# Mutating a minibinder against ribosomal protein uL22

The target is uL22, a protein of the large ribosomal subunit, here from an unclassified Spirochaetota bacterium.

Target sequence: MEAKAIGKYFRISAMKLRKVINLIREMSVSDALAILKVMPNKGARIAFKVIHSARANFKDVNREVSADGLVIKSICADEAPVLKRFLPRARGRADMMRKQNAHLTVVVALPAPEEKK

Starting binder: MKRFLRAARKLLRRARRHHKRAKKRFAAAPSPDSPAGIAAMNHIKFAELMMKIIPRYIRRVKRAGSEAVLREVSRKLRNLEGLVRLAFGDSD

This is the structural model for those sequences.
Amino acid sequence: MEAKAIGKYFRISAMKLRKVINLIREMSVSDALAILKVMPNKGARIAFKVIHSARANFKDVNREVSADGLVIKSICADEAPVLKRFLPRARGRADMMRKQNAHLTVVVALPAPEEKK
Amino acid sequence: MKRFLRAARKLLRRARRHHKRAKKRFAAAPSPDSPAGIAAMNHIKFAELMMKIIPRYIRRVKRAGSEAVLREVSRKLRNLEGLVRLAFGDSD
Repeated sequence: MEAKAIGKYFRISAMKLRKVINLIREMSVSDALAILKVMPNKGARIAFKVIHSARANFKDVNREVSADGLVIKSICADEAPVLKRFLPRARGRADMMRKQNAHLTVVVALPAPEEKK
Repeated sequence: MKRFLRAARKLLRRARRHHKRAKKRFAAAPSPDSPAGIAAMNHIKFAELMMKIIPRYIRRVKRAGSEAVLREVSRKLRNLEGLVRLAFGDSD
């Protein structure tokens, strides 16, 4: 049993987002959400949003199953194409910058039963 | 196993020190909803999470006693140390 969520076109570089998500891989969803909620970091806020959505998707499909045991099975950031925006044509030609964007994909799953004895 | 327990206990002590320091900063803030108060409260909550999670990792390693579990949890502990550094910086 697993569920997935994808967030697209977040205004953050994939590299910046990876600094956060690399540290929460394999972590329980409840621990990850609690930690990300209190971190003063844009990547943490983005990761929180998508992980929270993946958990909600799991609950929607598996209403009779507790989400308390969910772990992060997969979490990947990909570079997104630069979004085209209407920019002011006045001053600031040197300030016209491409905004780096990232897609974040999260898969949450119940862990396999442990037989360690 | 001994190296894991030493590292885990060291990180737990760091979390406890950060918790104490964050509580002092919160008390010293102009108000709870000032930028300083909010930052300090978030650090308090982060440290409290570490003080909950790290003992859980220690118990899991001791209970399982297997090298596979030790390797898994050691990797998770290193990740947790990275989160502590991201949240508090490199200070002890």

The site on the target combines a hydrophobic patch (Leu23, Ile24, Ala34, Ile35, Val38, Met39) with acidic residues (Glu26, Asp31, Glu114). The 92-residue binder meets it with helices 2 and 3. Every structure and effect on binding here is predicted by computer, and none is measured.

Each variant is built from, and compared with, the baseline, meaning the best design so far. Mutations are always in the binder.

## Ala27 to Lys, His43 to Asn, Asn79 to Arg

This variant scores as beneficial for predicted binding. On helix 3, Asn79 rests against target Leu23. Arginine keeps that contact, adds a hydrogen bond to the backbone of target Arg25 and forms a salt bridge with Glu26. Its reach and positive charge are a plausible source of the gain, since positions 27 and 43 stay clear of the target. All three mutations enter the baseline.

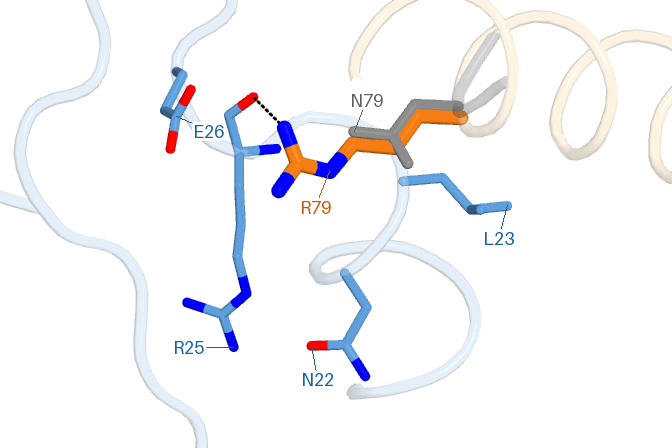
Asn79 to Arg beside target Asn22, Leu23, Arg25 and Glu26, with the old side chain gray, the new one orange and the target blue. The close-ups each come from a single predicted structure, whose polar contacts are dashed; the discussion ignores those that don't recur across predictions.

## Arg56 to Gln, Arg63 to Gln, Ala64 to Ser

Modeling suggests that these helix 2 mutations cost the binder much of its affinity. Neutral glutamine gives up Arg56's salt bridge with target Asp31, and the bridge from binder Arg60 to target Glu114 also disappears. Position 63 has no lasting contact, and 64 loses only a faint one with target Lys117, so the broken charge pairs are the likelier cause.

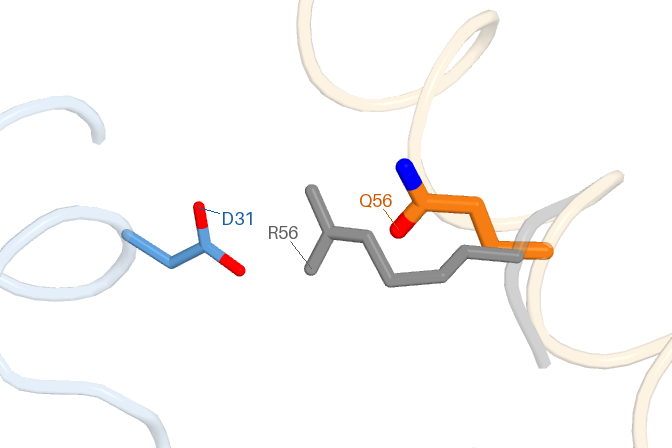
Arg56 to Gln beside target Asp31.

## Arg75 to Ala, Leu80 to Met, Leu86 to Val

The predicted result for these helix 3 mutations is a large loss, and the binder can no longer be placed reliably. In the baseline, Arg75 pairs with target Glu26, Leu80 grazes Met27 and Leu86 lies against Met39. Alanine cannot form a salt bridge and valine has less reach than leucine, so either could contribute.

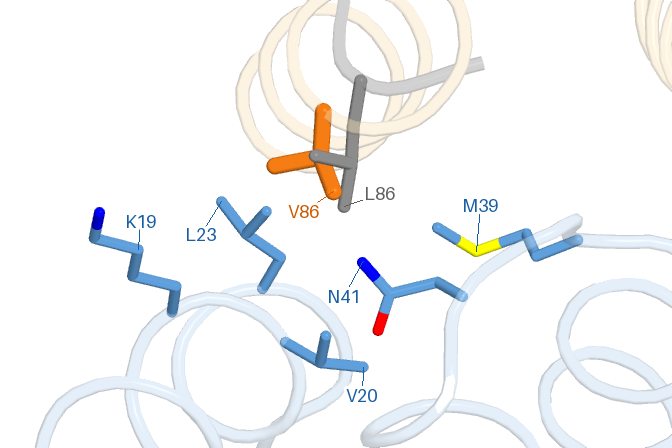
Leu86 to Val near target Lys19, Val20, Leu23, Met39 and Asn41.

## Leu49 to Glu, Leu80 to Ile, Leu86 to Val

Scoring marks this variant as strongly detrimental to predicted binding. On helix 2, Leu49 covers target Ala34 and Ile35, whereas glutamate keeps only Ala34 and brings a charge to a nonpolar surface. Binder Arg60 also loses target Glu114. Ile80 still grazes target Met27 and Val86 meets Met39 and Asn41, which makes Glu49 the main suspect.

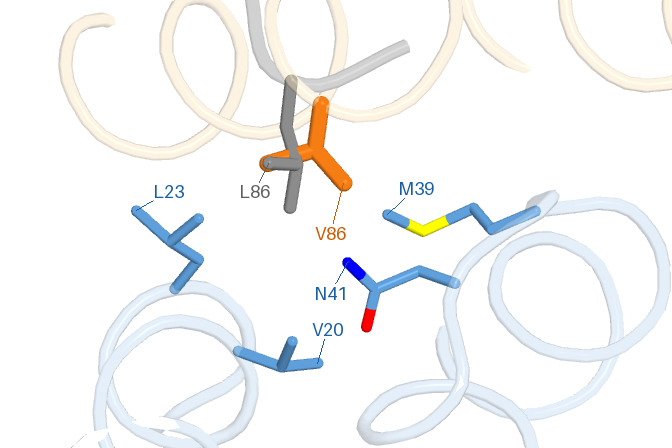
Leu86 to Val near target Val20, Leu23, Met39 and Asn41.

## Asn42 to Phe, Lys76 to Arg, Arg79 to Met

With these mutations, the binder is modeled to lose affinity sharply and has no dependable placement. Asn42 had contacted target Val38, and Lys76 had leaned on Glu26. Methionine cannot reproduce Arg79's polar bonds, while phenylalanine adds bulk at 42. Their separate effects are unknown.

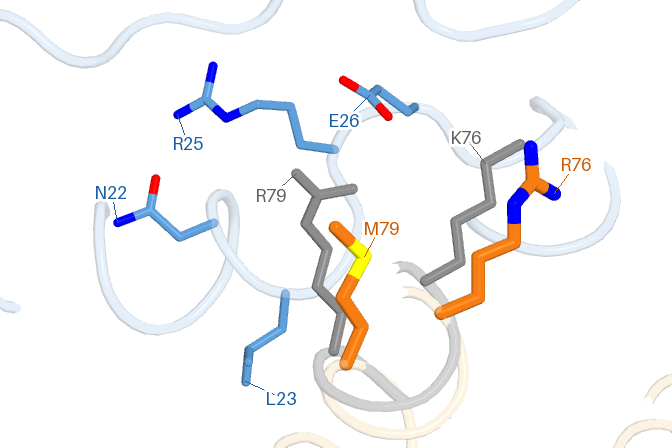
Arg79 to Met and Lys76 to Arg near target Asn22, Leu23, Arg25 and Glu26.

## Asn42 to Trp, Met50 to Ile, Gly82 to Ile

The computed call is a large loss, with no trustworthy bound structure. The original residues sit by target Val38, Ile35 and, lightly, Leu23, respectively. Tryptophan at 42 and a branched side chain in place of Gly82 may crowd the interface, and isoleucine is less adaptable than Met50.

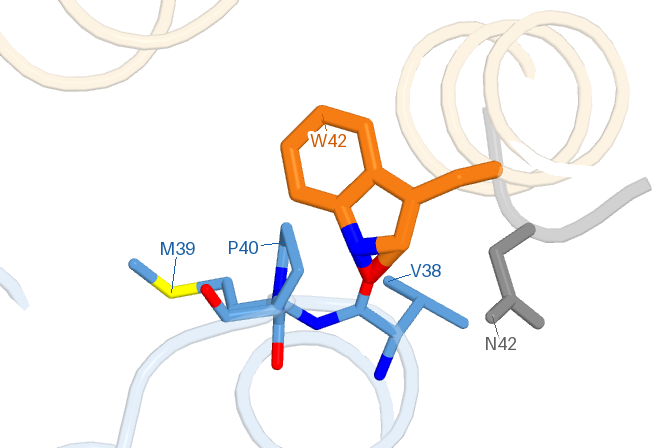
Asn42 to Trp near target Val38, Met39 and Pro40.

## Phe46 to Tyr, Arg75 to Lys, Arg79 to Leu

This variant scores as very detrimental, and its predicted position is uncertain. Phe46 on helix 2 nestles among target Ile35, Val38 and Met39, where a tyrosine hydroxyl may fit poorly. Both arginines that pair with target Glu26 also change, and only lysine keeps the charge.

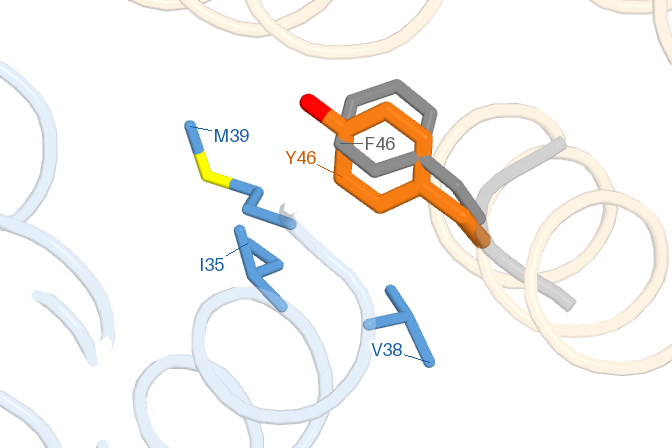
Phe46 to Tyr near target Ile35, Val38 and Met39.

## Asn42 to Ile, Arg60 to Val, Arg75 to Tyr

Modeling points to a steep drop in affinity. Ile42 adds target Pro40 to its Val38 contact, and binder Leu86 gains target Val20. However, Val60 loses the salt bridge with target Glu114, and Tyr75 merely brushes Glu26. Binder Phe46 also leaves target Ile35, and binder Ile53 leaves target Asp31. The added nonpolar contacts apparently cannot offset these losses.

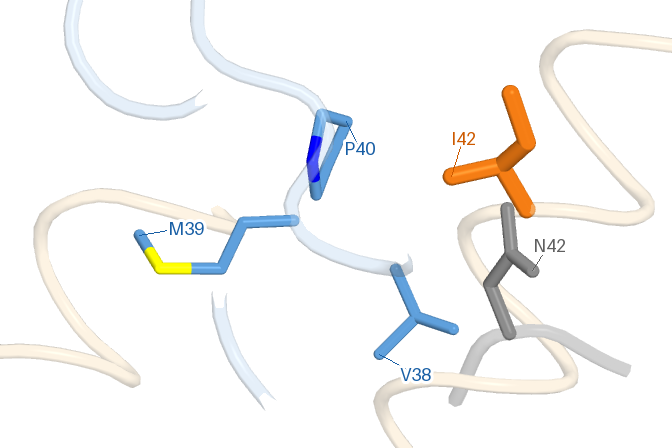
Asn42 to Ile near target Val38, Met39 and Pro40.

## Asn42 to Tyr, Phe46 to Tyr, Leu49 to Phe

The prediction is a large loss of binding, without a reliable complex. These residues line the face of helix 2 that covers target Ala34, Ile35, Val38 and Met39. Every replacement is larger, suggesting that the surface cannot accommodate so much aromatic bulk at once.

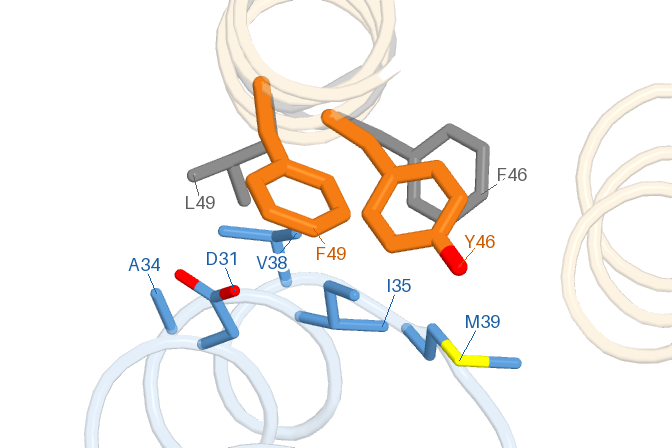
Phe46 to Tyr and Leu49 to Phe, laid onto the baseline's pose, near target Asp31, Ala34, Ile35, Val38 and Met39.

## Lys45 to Val, Phe46 to Gln, Met50 to Gln

Scoring finds this variant detrimental to predicted binding. Val45 preserves lysine's contact with target Val38. Gln46 keeps Val38 and hydrogen-bonds to the Ile35 backbone but loses Met39, while Gln50 only skims the Ile35 that methionine covered. Binder Leu86 picks up target Val20 and Asn41, yet polar amides seem a poor trade for hydrophobic cover.

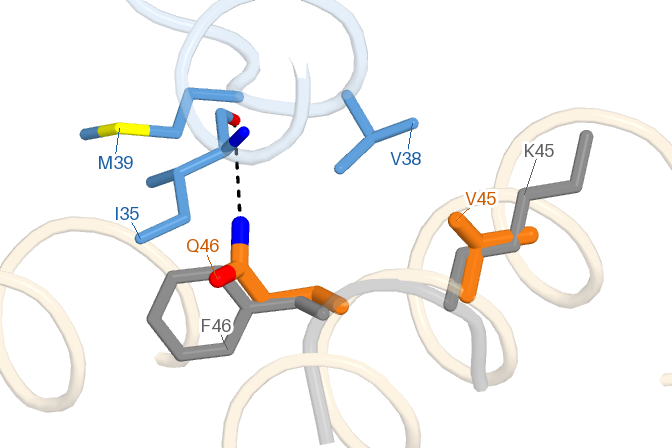
Phe46 to Gln and Lys45 to Val near target Ile35, Val38 and Met39.

## Leu49 to Arg, Arg56 to Leu, Leu83 to Ala

Modeled affinity falls greatly with these mutations, and no convincing placement remains. Leu83 on helix 3 fills the space among target Leu23, Ile24, Ile35 and Met39, where alanine would probably leave a cavity. The other mutations put a charge by target Ala34 and Ile35 and remove the one paired with Asp31. Any of them could be responsible.

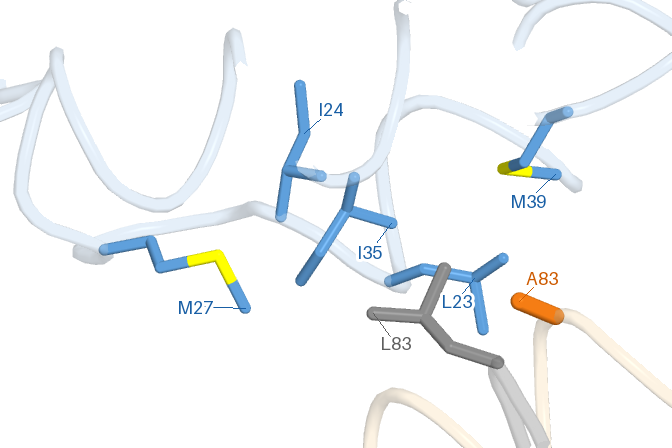
Leu83 to Ala near target Leu23, Ile24, Met27, Ile35 and Met39.

## Lys62 to Glu, Ala64 to Ser, Lys76 to Leu

The computed call here is a gain. Like lysine, Leu76 on helix 3 lies against target Glu26, but it also engages Met27, a suitable nonpolar partner. Neither Glu62 nor Ser64 holds a lasting contact, so Leu76 is the likeliest contributor. All three are carried forward.

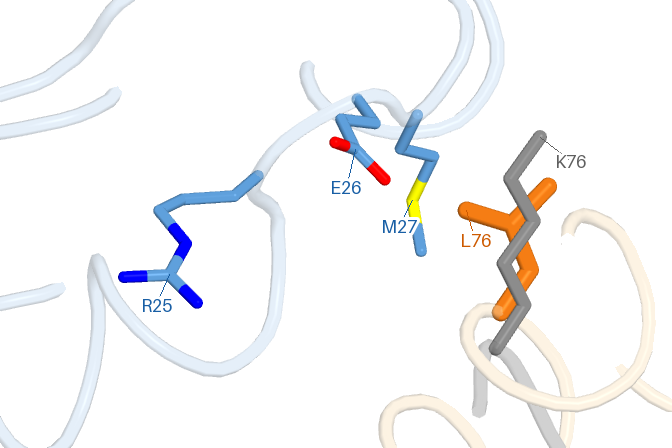
Lys76 to Leu beside target Arg25, Glu26 and Met27.

## Lys52 to Leu, Glu72 to Arg, Ala87 to Met

This variant scores as beneficial for predicted affinity. Positions 72 and 87 on helix 3 had no stable contact in the baseline. Arg72 now forms a salt bridge with target Glu114, which glutamate would repel, and the long Met87 reaches target Met39 and Pro40. Either may help, while position 52 stays off the interface. The baseline takes all three.

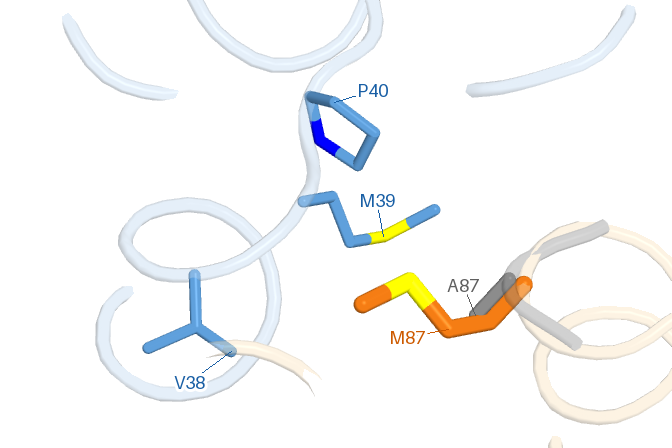
Ala87 to Met beside target Val38, Met39 and Pro40.

## Tyr57 to Phe, Arg79 to Ile, Leu83 to Tyr

Modeling indicates a major loss of affinity and leaves the binder's placement unresolved. Tyr57 had only grazed target Met27. Isoleucine cannot make Arg79's polar bonds, and tyrosine may be too large for Leu83's hydrophobic niche.

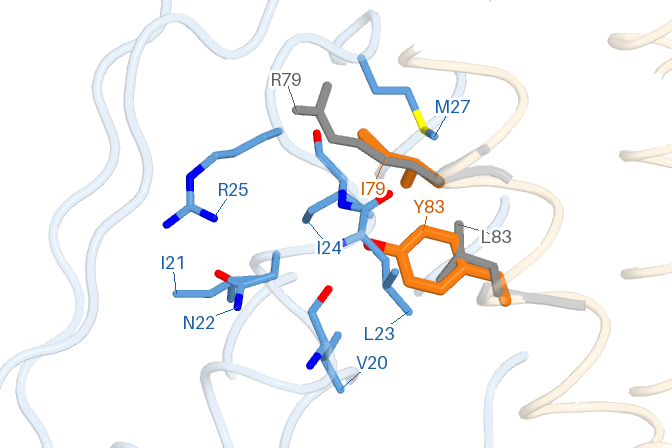
Leu83 to Tyr and Arg79 to Ile, laid onto the baseline's pose, near target Val20, Leu23, Ile24, Arg25 and Met27.

## Arg14 to Lys, Met41 to Gln, Asn42 to Leu

The predicted call is essentially no change. Leu42 touches target Val38 just as asparagine does, and binder positions 14 and 41 make no persistent contact. Position 42 thus seems to tolerate a medium-sized nonpolar residue. The baseline stands.

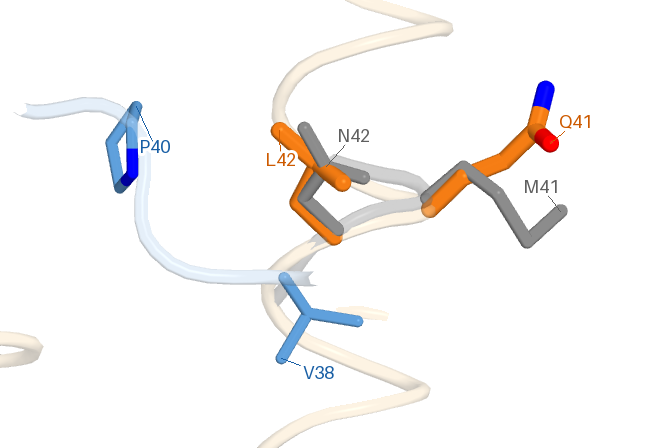
Asn42 to Leu and Met41 to Gln near target Val38 and Pro40.

## Ser64 to Thr, Leu83 to Lys, Leu86 to Gln

Scoring predicts a strongly detrimental effect. Lys83 keeps target Leu23 and Met39 but loses Ile24 and Ile35, and Gln86 lets go of Met39. Binder Asn42 and Phe46 lose contacts too, while Thr64, like serine, only brushes the target's tail. Polar side chains on the hydrophobic patch probably loosen both helices.

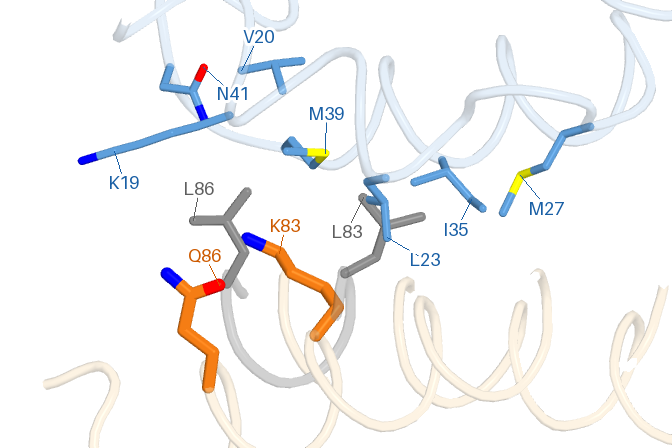
Leu83 to Lys and Leu86 to Gln near target Val20, Leu23, Ile35, Met39 and Asn41.

## Glu62 to Lys, Arg79 to Asn, Leu86 to Met

Modeling suggests that the binder roughly retains its affinity. Asn79 keeps target Leu23 but loses arginine's polar bonds, and binder Phe46 loses target Met39. Met86 extends from target Met39 to Lys19 and Val20, which may compensate, and position 62 remains out of contact. Arg79 is therefore not indispensable in this setting. The baseline is kept.

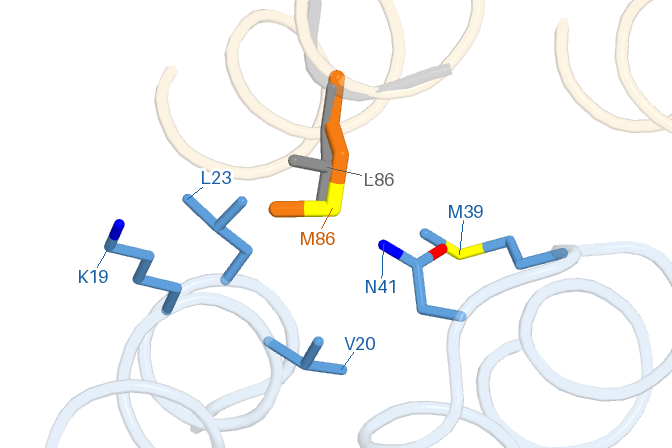
Leu86 to Met near target Lys19, Val20, Leu23, Met39 and Asn41.

## The resulting design

The best design is the baseline set by Lys52 to Leu, Glu72 to Arg and Ala87 to Met. It also carries Lys27, Asn43, Glu62, Ser64, Leu76 and Arg79. It is predicted to bind far better than the start, with a confidently modeled interface.

Final binder: MKRFLRAARKLLRRARRHHKRAKKRFKAAPSPDSPAGIAAMNNIKFAELMMLIIPRYIRRVERSGSEAVLRRVSRLLRRLEGLVRLMFGDSD

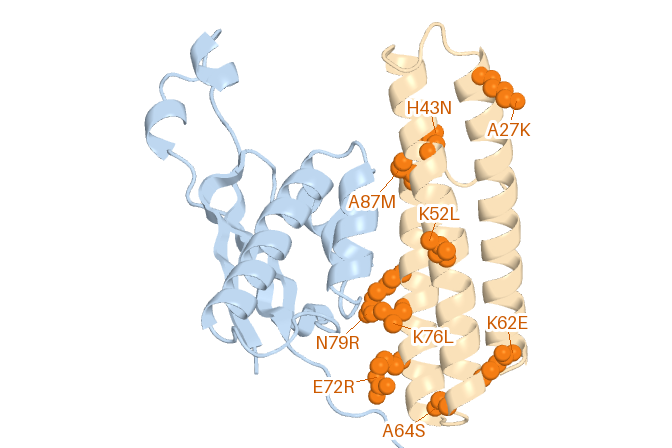
The final complex, with the target pale blue, the binder pale orange and side chains that differ from the start as orange spheres.

## What this target wants from a binder

Because the mutations came in groups, each position's role is an inference. The predictions favor a close-fitting hydrophobic center: binder Phe46, Leu49, Met50 and Ile53 around target Ile35, Leu83 between target Leu23 and Met39, and leucine or methionine at 86. Binder Leu76 and Met87 extend this cover to target Met27 and Pro40.

Around that center, they favor arginines facing the target's acids: binder 56 for Asp31, 60 and 72 for Glu114, and 75 and, less strictly, 79 for Glu26.

They disfavor polar or charged residues at binder positions 46, 49, 50, 83 and 86, either shrinking or enlarging Leu83, aromatic bulk at 42, and giving up the arginines at 56, 60 or 75.